Client: The target is tRNA threonylcarbamoyladenosine biosynthesis protein TsaE, from unclassified Candidatus Bipolaricaulota: MNRTVLAHTAEEMEELGVELADALRDGMVVSLIGELGAGKTTLVKGIAKGLLITDLVVSPSYTIYRPYRGGRLTLHHLDAYRVASLAELAEVGLDQLIPPDEGVTVIEWPERVPEIVDVSDIVVRITAREDGARQVEVSTR

The starting antibody Fv, with heavy (HC) and light (LC) chains each numbered sequentially, is: VH: QVQLVQSGAEVKKPGASVKVSCKASGYISTNDFINWVRQAPGQGLEWMGEINLFRGKAYYDEKFQGRVTMTRDTSISTAYMELSRLRSDDTAVYYCARLEPPIFLIKEYWGQGTTVTVSS VL: DIQMTQSPSFLSASVGDRVTITCRASQSIVNRLAWYQQKPEKAPKRLIYKASNLDSGVPSRFSGSGSGTEFTLTISSLQPEDFATYYCQQYLQLPYTFGQGTKLEIK

Folding the sequences together gives this model.
């Protein structure tokens, strides 16, 4: 199933993340696909808010992984930008989050490791429009 | 358009089991959750659990843990709910539904209901 | 589990009346509340989601408000087809739970 929505502001992108969180369950994987600056981390902030997580959400980029606890689900936030293969994730035990035993895994730049997209429950594609809005396509398996 | 069609009414004795089916048609993707909700005569709605059709993982209300099993057959786009060790207070209409959280104004769908009567 | 309590359990009103049904959650559900209408021998129908958003095709005489633990459904001018049982439901977390219902009958 596909849904397409426009987000005109960061606040609208964050609200989409809040709404997306309502669909999340333990053991799910969410892939976020979009160019640098497309709004992926803003969407993750929304997801965290919808899960009732109060911590400040920042992109894990350099560290690849940052967990957020204290909400109704643990949020495993992954950034695969600097990752070349599933084997690299396995070297640090992060392959065990794809899928996780508990909580939900949200991955930025999953296309760097195509196997991630293949096993994702939800795939979100964010593209910039010429008018400056973001087109957000949500696909479910 | 999505349509959920349930199996027909059943009459059971205490101690037996019942298995209700819910066939999804019209929408090509059946990988969402199917929820089961029951309603005893003159009573309110009671959520029993849900099953993810894609992964087959089920989540049950604690009240039914140990008596309910939710399964699916993806080849025929059908979800099942089985309730065991039936008691007379399990007499109810059993609904399947797609009660998706309303992300992007998602429309929900309900089956027509299956009446299960448990009597001695 | 999050308990949902509706008030009143029974309401008698006339066509044209304004009615209000309330729903309390045992803990904050933020705005993850839906309102359902159910007519005899029919499946429930969602009217409101996210506490205040009308579902597609729902007449504008229905409105919802509230957040946190207290919510209301208002029908501004009752029509003959509005006599039914109404349920609130939280969808913040599993298990989803319903209020006990409010039966709205014609006076």

Consultant: All the structures and effects we discuss are computed predictions, so real binding may differ.

Client: Assume HC F33→W is introduced. Is binding predicted to drop?

Consultant: Yes, it's predicted to drop. In CDR-H1, F33 rests against target R25 and M28. Tryptophan may be too bulky there, but the variant has no reliable pose to confirm that. Phenylalanine stays.

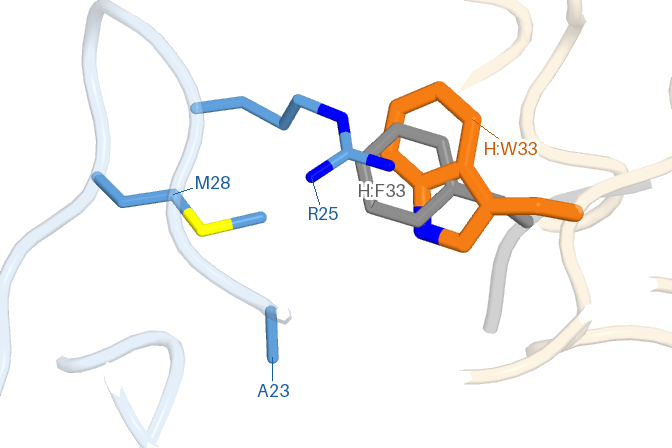
HC F33→W beside target A23, R25 and M28, with the old side chain gray, the new one orange and target residues blue. Each close-up shows one of several predicted models, with close polar atoms joined by dashes; some don't hold up in repeat predictions, and the text doesn't count them.

Client: Should I expect HC F54→E to boost binding?

Consultant: No, expect a steep decline. F54 in CDR-H2 lies against target R141, while the glutamate variant cannot be placed with confidence. Losing the aromatic surface and bringing an acid near target D121 could both hurt.

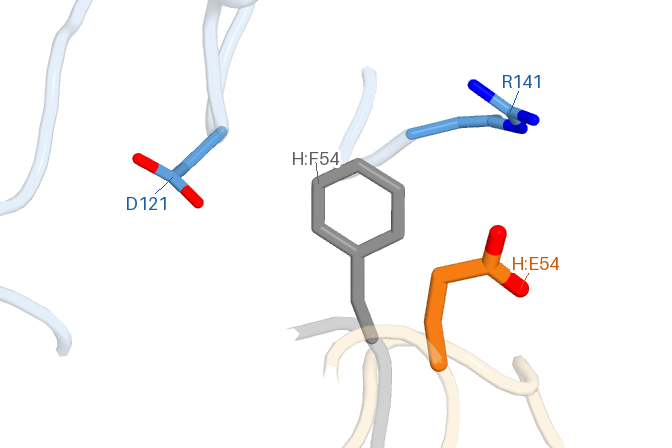
HC F54→E with target D121 and R141.

Client: Does HC N31→T strengthen the binder's hold?

Consultant: Yes, predicted binding is much stronger, making this the current lead. Asparagine touches target R141, whereas threonine settles against I122 and T140, perhaps helped by its methyl group. Its CDR-H1 neighbors S29 and T30 gain hydrogen bonds to target T140 and the D121 backbone, while HC R55 and Y59 lose bonds to the target backbone. The benefit may therefore involve a wider repositioning.

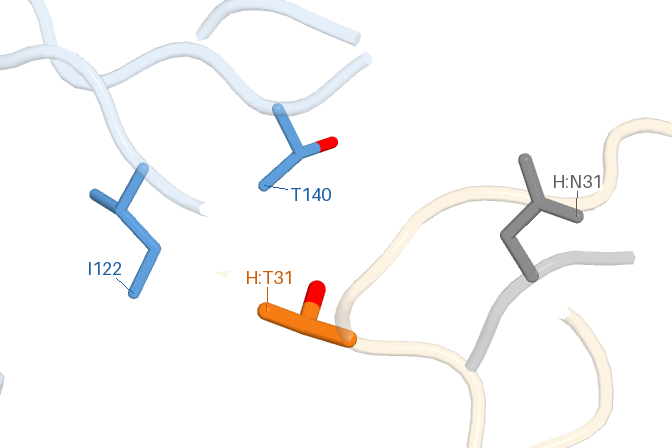
HC N31→T with target I122 and T140, the old binder overlaid on the new pose.

Client: Assume we add LC K50→L. Is binding predicted to fall?

Consultant: Yes, it's predicted to fall. This CDR-L2 lysine forms salt bridges with E15 and E19 on a target helix. Leucine only grazes E19 and offers that acidic patch no opposite charge, which probably explains the loss.

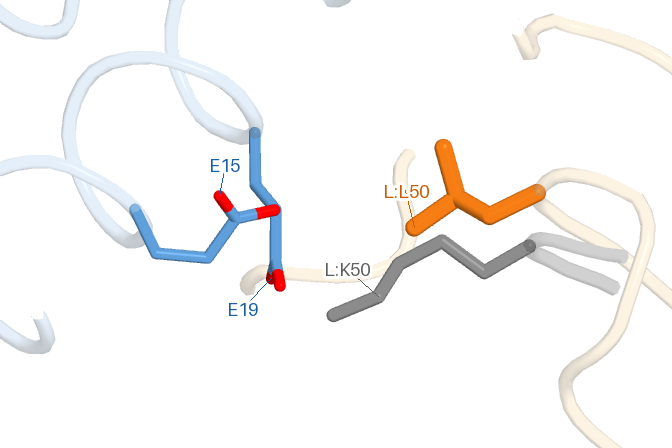
LC K50→L with target E15 and E19.

Client: Should I expect a boost from HC D32→L?

Consultant: Yes, a boost is predicted, and this becomes the current lead. Aspartate at this CDR-H1 position has no stable partner, but leucine reaches target I122 and T140, a strand surface that seems to prefer nonpolar company. HC N52 also gains a hydrogen bond to target D121, and HC F54 meets V119 and D121, although the bonds from HC S29 and T30 disappear.

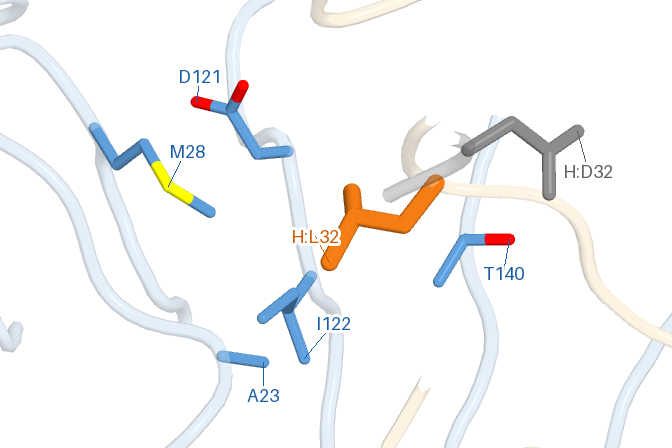
HC D32→L with target M28, I122 and T140.

Client: Does HC L32→E tighten the hold?

Consultant: No, predicted binding gets much weaker. Glutamate leaves target I122 and T140 and merely brushes M1, and the contacts just gained by HC N52 and F54 go too. Both acids fare worse than leucine here, suggesting that negative charge suits this patch poorly.

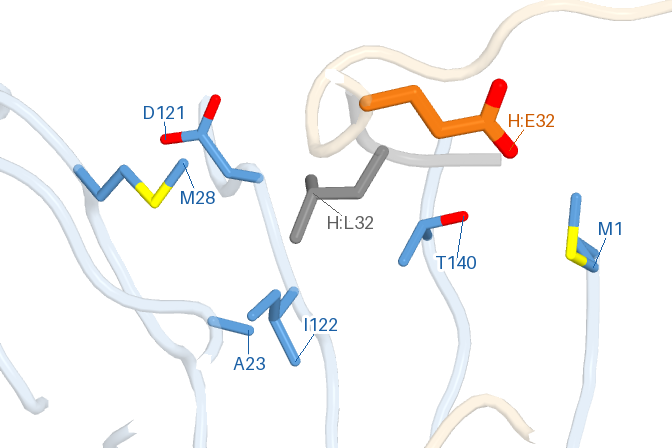
HC L32→E with target M1, I122 and T140.

Client: Suppose LC Y91→K is introduced. Is binding predicted to drop?

Consultant: No, it's predicted to stay level, so the current lead stands. The CDR-L3 tyrosine leans on target D22, and lysine finds no lasting contact despite its complementary charge. New contacts from HC I103 to target R3 and L20 may offset losses at HC L32 and LC K50.

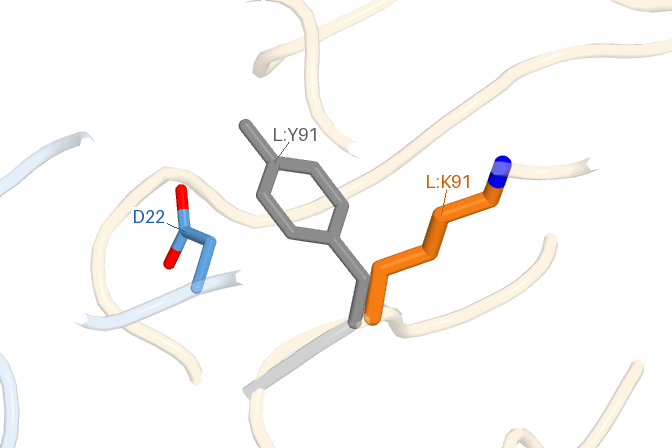
LC Y91→K with target D22.

Client: Should I expect HC F33→L/Y59→G to improve binding?

Consultant: No, expect little change. Leucine keeps phenylalanine's contacts with target R25 and M28, though not A23. Glycine in CDR-H2 gives up tyrosine's packing against target R25 and its hydrogen bond to the D26 backbone. Added packing from HC T30, E50 and I103 may compensate, but the two mutations' effects can't be separated. Neither is carried forward.

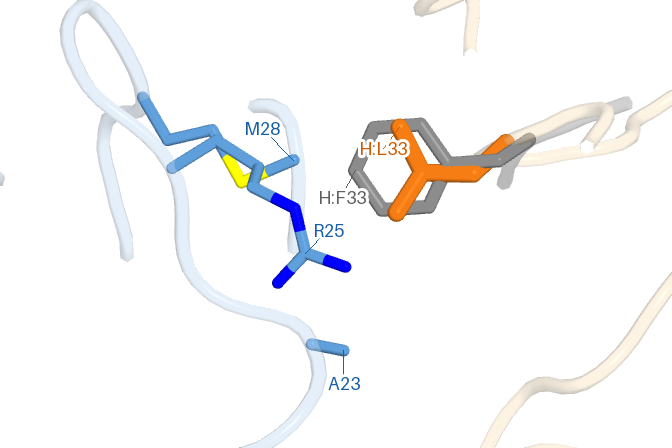
HC F33→L with target A23, R25 and M28.

Client: Does HC E50→W strengthen the grip on the target?

Consultant: No, modelled binding gets far weaker. E50 in CDR-H2 forms a salt bridge with target R25. Tryptophan removes the charge and adds bulk, either of which could be responsible; no trustworthy pose emerges to tell us.

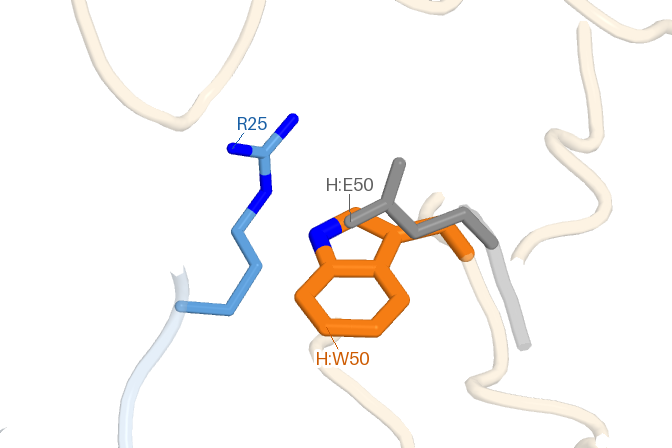
HC E50→W with target R25.

Client: Assume HC I28→T/K57→R is introduced. Is binding predicted to drop?

Consultant: No, it's predicted to rise, and both mutations enter the current lead. In CDR-H1, isoleucine hardly reaches target M1, and threonine has no persistent contact. In CDR-H2, lysine only skims target D26, G27 and D101, whereas arginine lies against D26 and hydrogen-bonds to the D101 backbone. The HC I103 backbone also gains a bond to target R3. Arginine's broad, charged head plausibly suits these acidic loops, but neither mutation can take the credit alone.

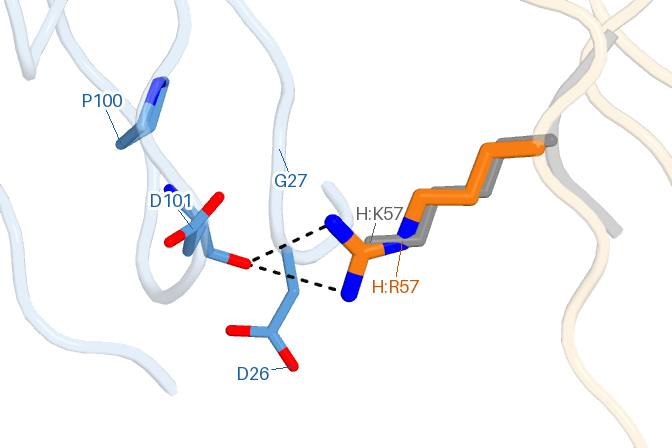
HC K57→R with target D26, G27 and D101.

Client: Should I expect HC R55→N to boost binding?

Consultant: No, expect a large decline. This CDR-H2 arginine forms a salt bridge with target D121, hydrogen-bonds to the G27 and V119 backbones and rests on P99. Asparagine manages just a hydrogen bond to D121, apparently lacking the reach and charge to tie those segments together.

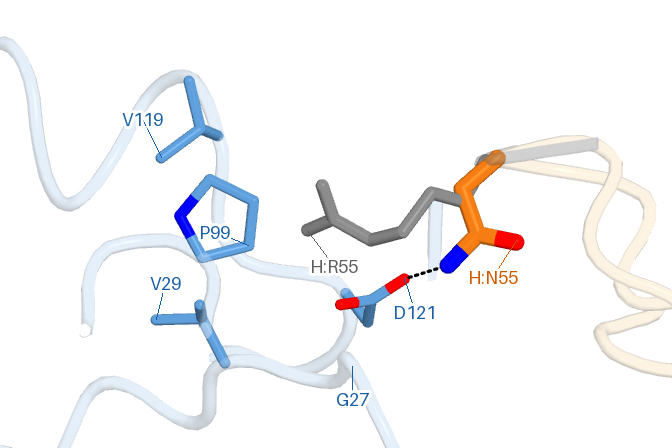
HC R55→N with target G27, P99, V119 and D121.

Client: Does HC R55→Y give a stronger hold?

Consultant: No, predicted binding is again far weaker. Tyrosine touches and hydrogen-bonds to target D121 but replaces neither the salt bridge nor the backbone bonds. HC N52 and F54 also lose their hold on D121. Size alone seems no substitute for arginine's chemistry.

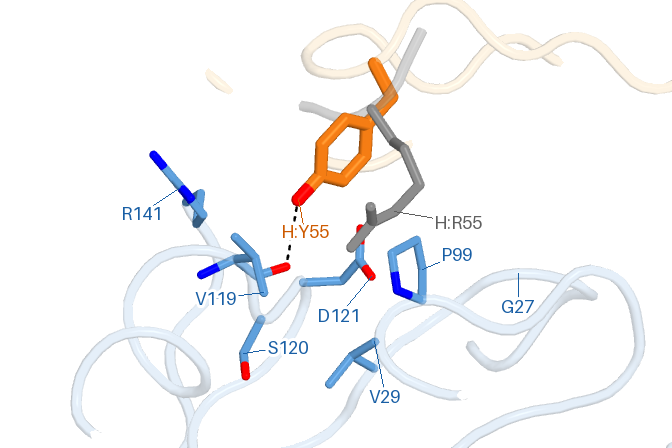
HC R55→Y with target G27, V119 and D121.

Client: Suppose we introduce HC S29→I. Is binding predicted to fall?

Consultant: No, it's predicted to hold steady. Neither side chain at this CDR-H1 position consistently engages the target now. HC T30 picks up target M1 without evident benefit, so serine stays.

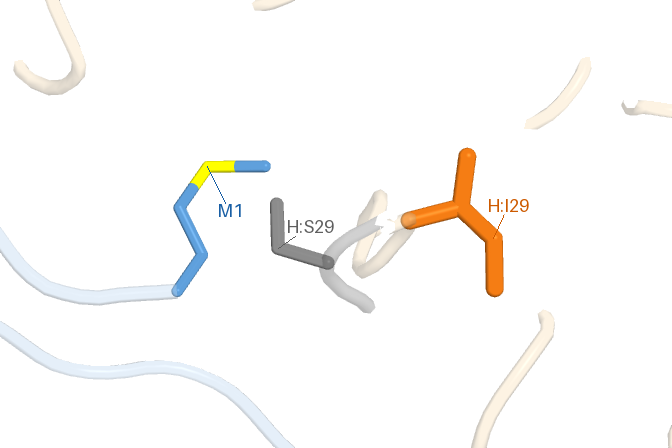
HC S29→I with target M1.

Client: Should I expect a gain from HC T31→E?

Consultant: No, expect about the same binding. In the current lead, threonine no longer has a steady target contact, and glutamate makes none either, so this position's importance seems to depend on its surroundings. HC L105 and I106 lose contact with target R3 and M1 at no clear cost. Threonine remains.

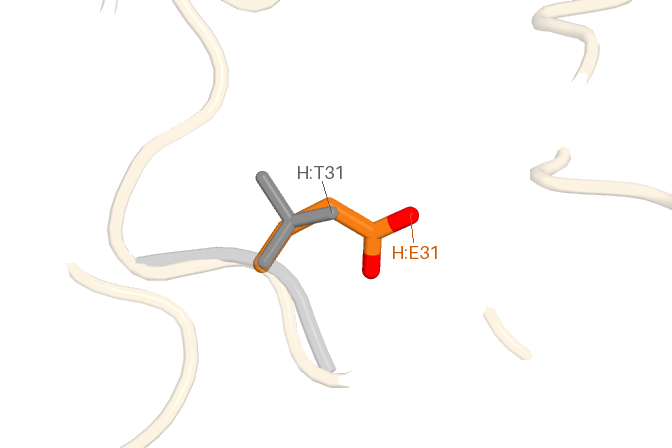
HC T31→E, with no target residue near enough to draw.

Client: Does HC F104→Q strengthen binding?

Consultant: No, it's predicted to weaken. This CDR-H3 ring nestles among target M1, A23, V138 and T140, while glutamine only brushes R3. HC P101 also loses target A23. A flexible polar side chain is probably a poor match for that largely nonpolar surface.

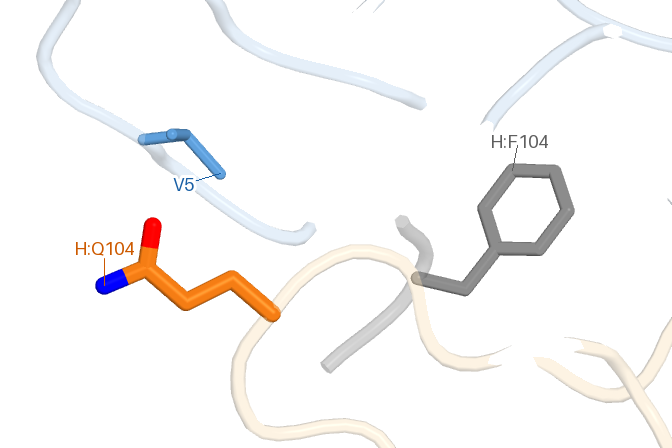
HC F104→Q with target V5, the old binder overlaid on the new pose.

Client: Assume LC Q93→Y is introduced. Is binding predicted to drop?

Consultant: No, it's predicted to stay level, and the mutation isn't kept. Tyrosine in CDR-L3 lies against target R72, which glutamine scarcely reaches. Other contacts are traded: HC F104 gains target L20, for instance, while HC I103 loses its bond to target R3. The changes may simply cancel.

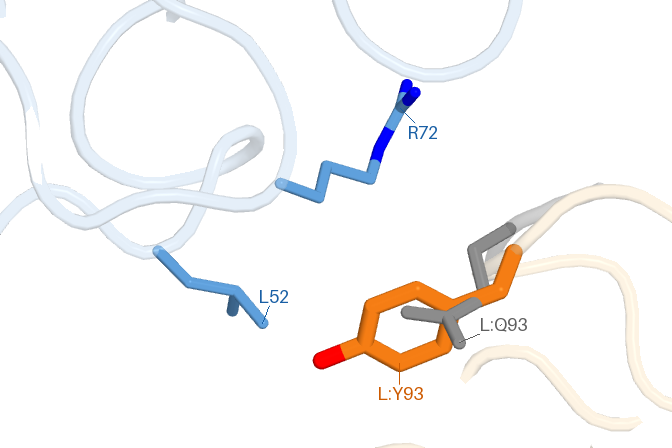
LC Q93→Y with target L52 and R72.

Client: Which design comes out best overall?

Consultant: The one carrying HC I28→T/N31→T/D32→L/K57→R, which has a confidently modelled interface and is predicted to bind far better than the start: VH: QVQLVQSGAEVKKPGASVKVSCKASGYTSTTLFINWVRQAPGQGLEWMGEINLFRGRAYYDEKFQGRVTMTRDTSISTAYMELSRLRSDDTAVYYCARLEPPIFLIKEYWGQGTTVTVSS VL: DIQMTQSPSFLSASVGDRVTITCRASQSIVNRLAWYQQKPEKAPKRLIYKASNLDSGVPSRFSGSGSGTEFTLTISSLQPEDFATYYCQQYLQLPYTFGQGTKLEIK

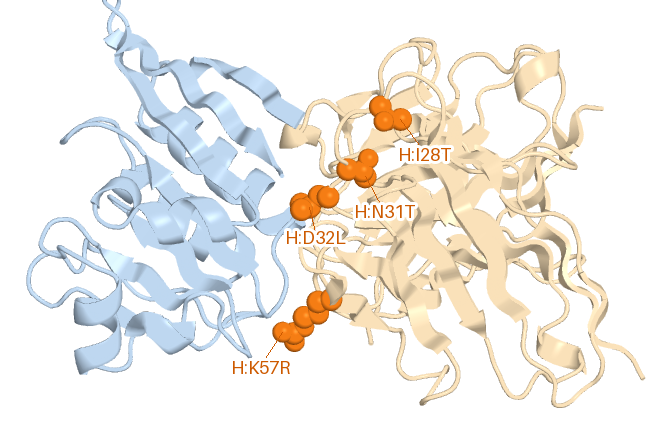
The whole final complex, with the target pale blue, the binder pale orange and side chains that differ from the start as orange spheres.

Client: So what does this target want from a binder?

Consultant: The predictions favor matched charges: arginine at HC 55 for target D121 and the nearby backbone, glutamate at HC 50 for target R25, and lysine at LC 50 for target E15 and E19.

They also favor nonpolar packing: leucine at HC 32, which ends up against target M28, phenylalanine at HC 54 against target V119, D121 and R141, and phenylalanine at HC 104 around target A23 and V138. HC 33 suits phenylalanine, with leucine tolerated alongside HC Y59→G. Threonine is preferred to asparagine at HC 31, though glutamate does about as well in the later design, and HC T28 and R57 are favored as a pair.

They argue against acids at HC 32 or 54, tryptophan at HC 33 or 50, glutamine at HC 104, and neutral replacements for those matched charges. The mutations tried at HC 29, LC 91 and LC 93 make little predicted difference.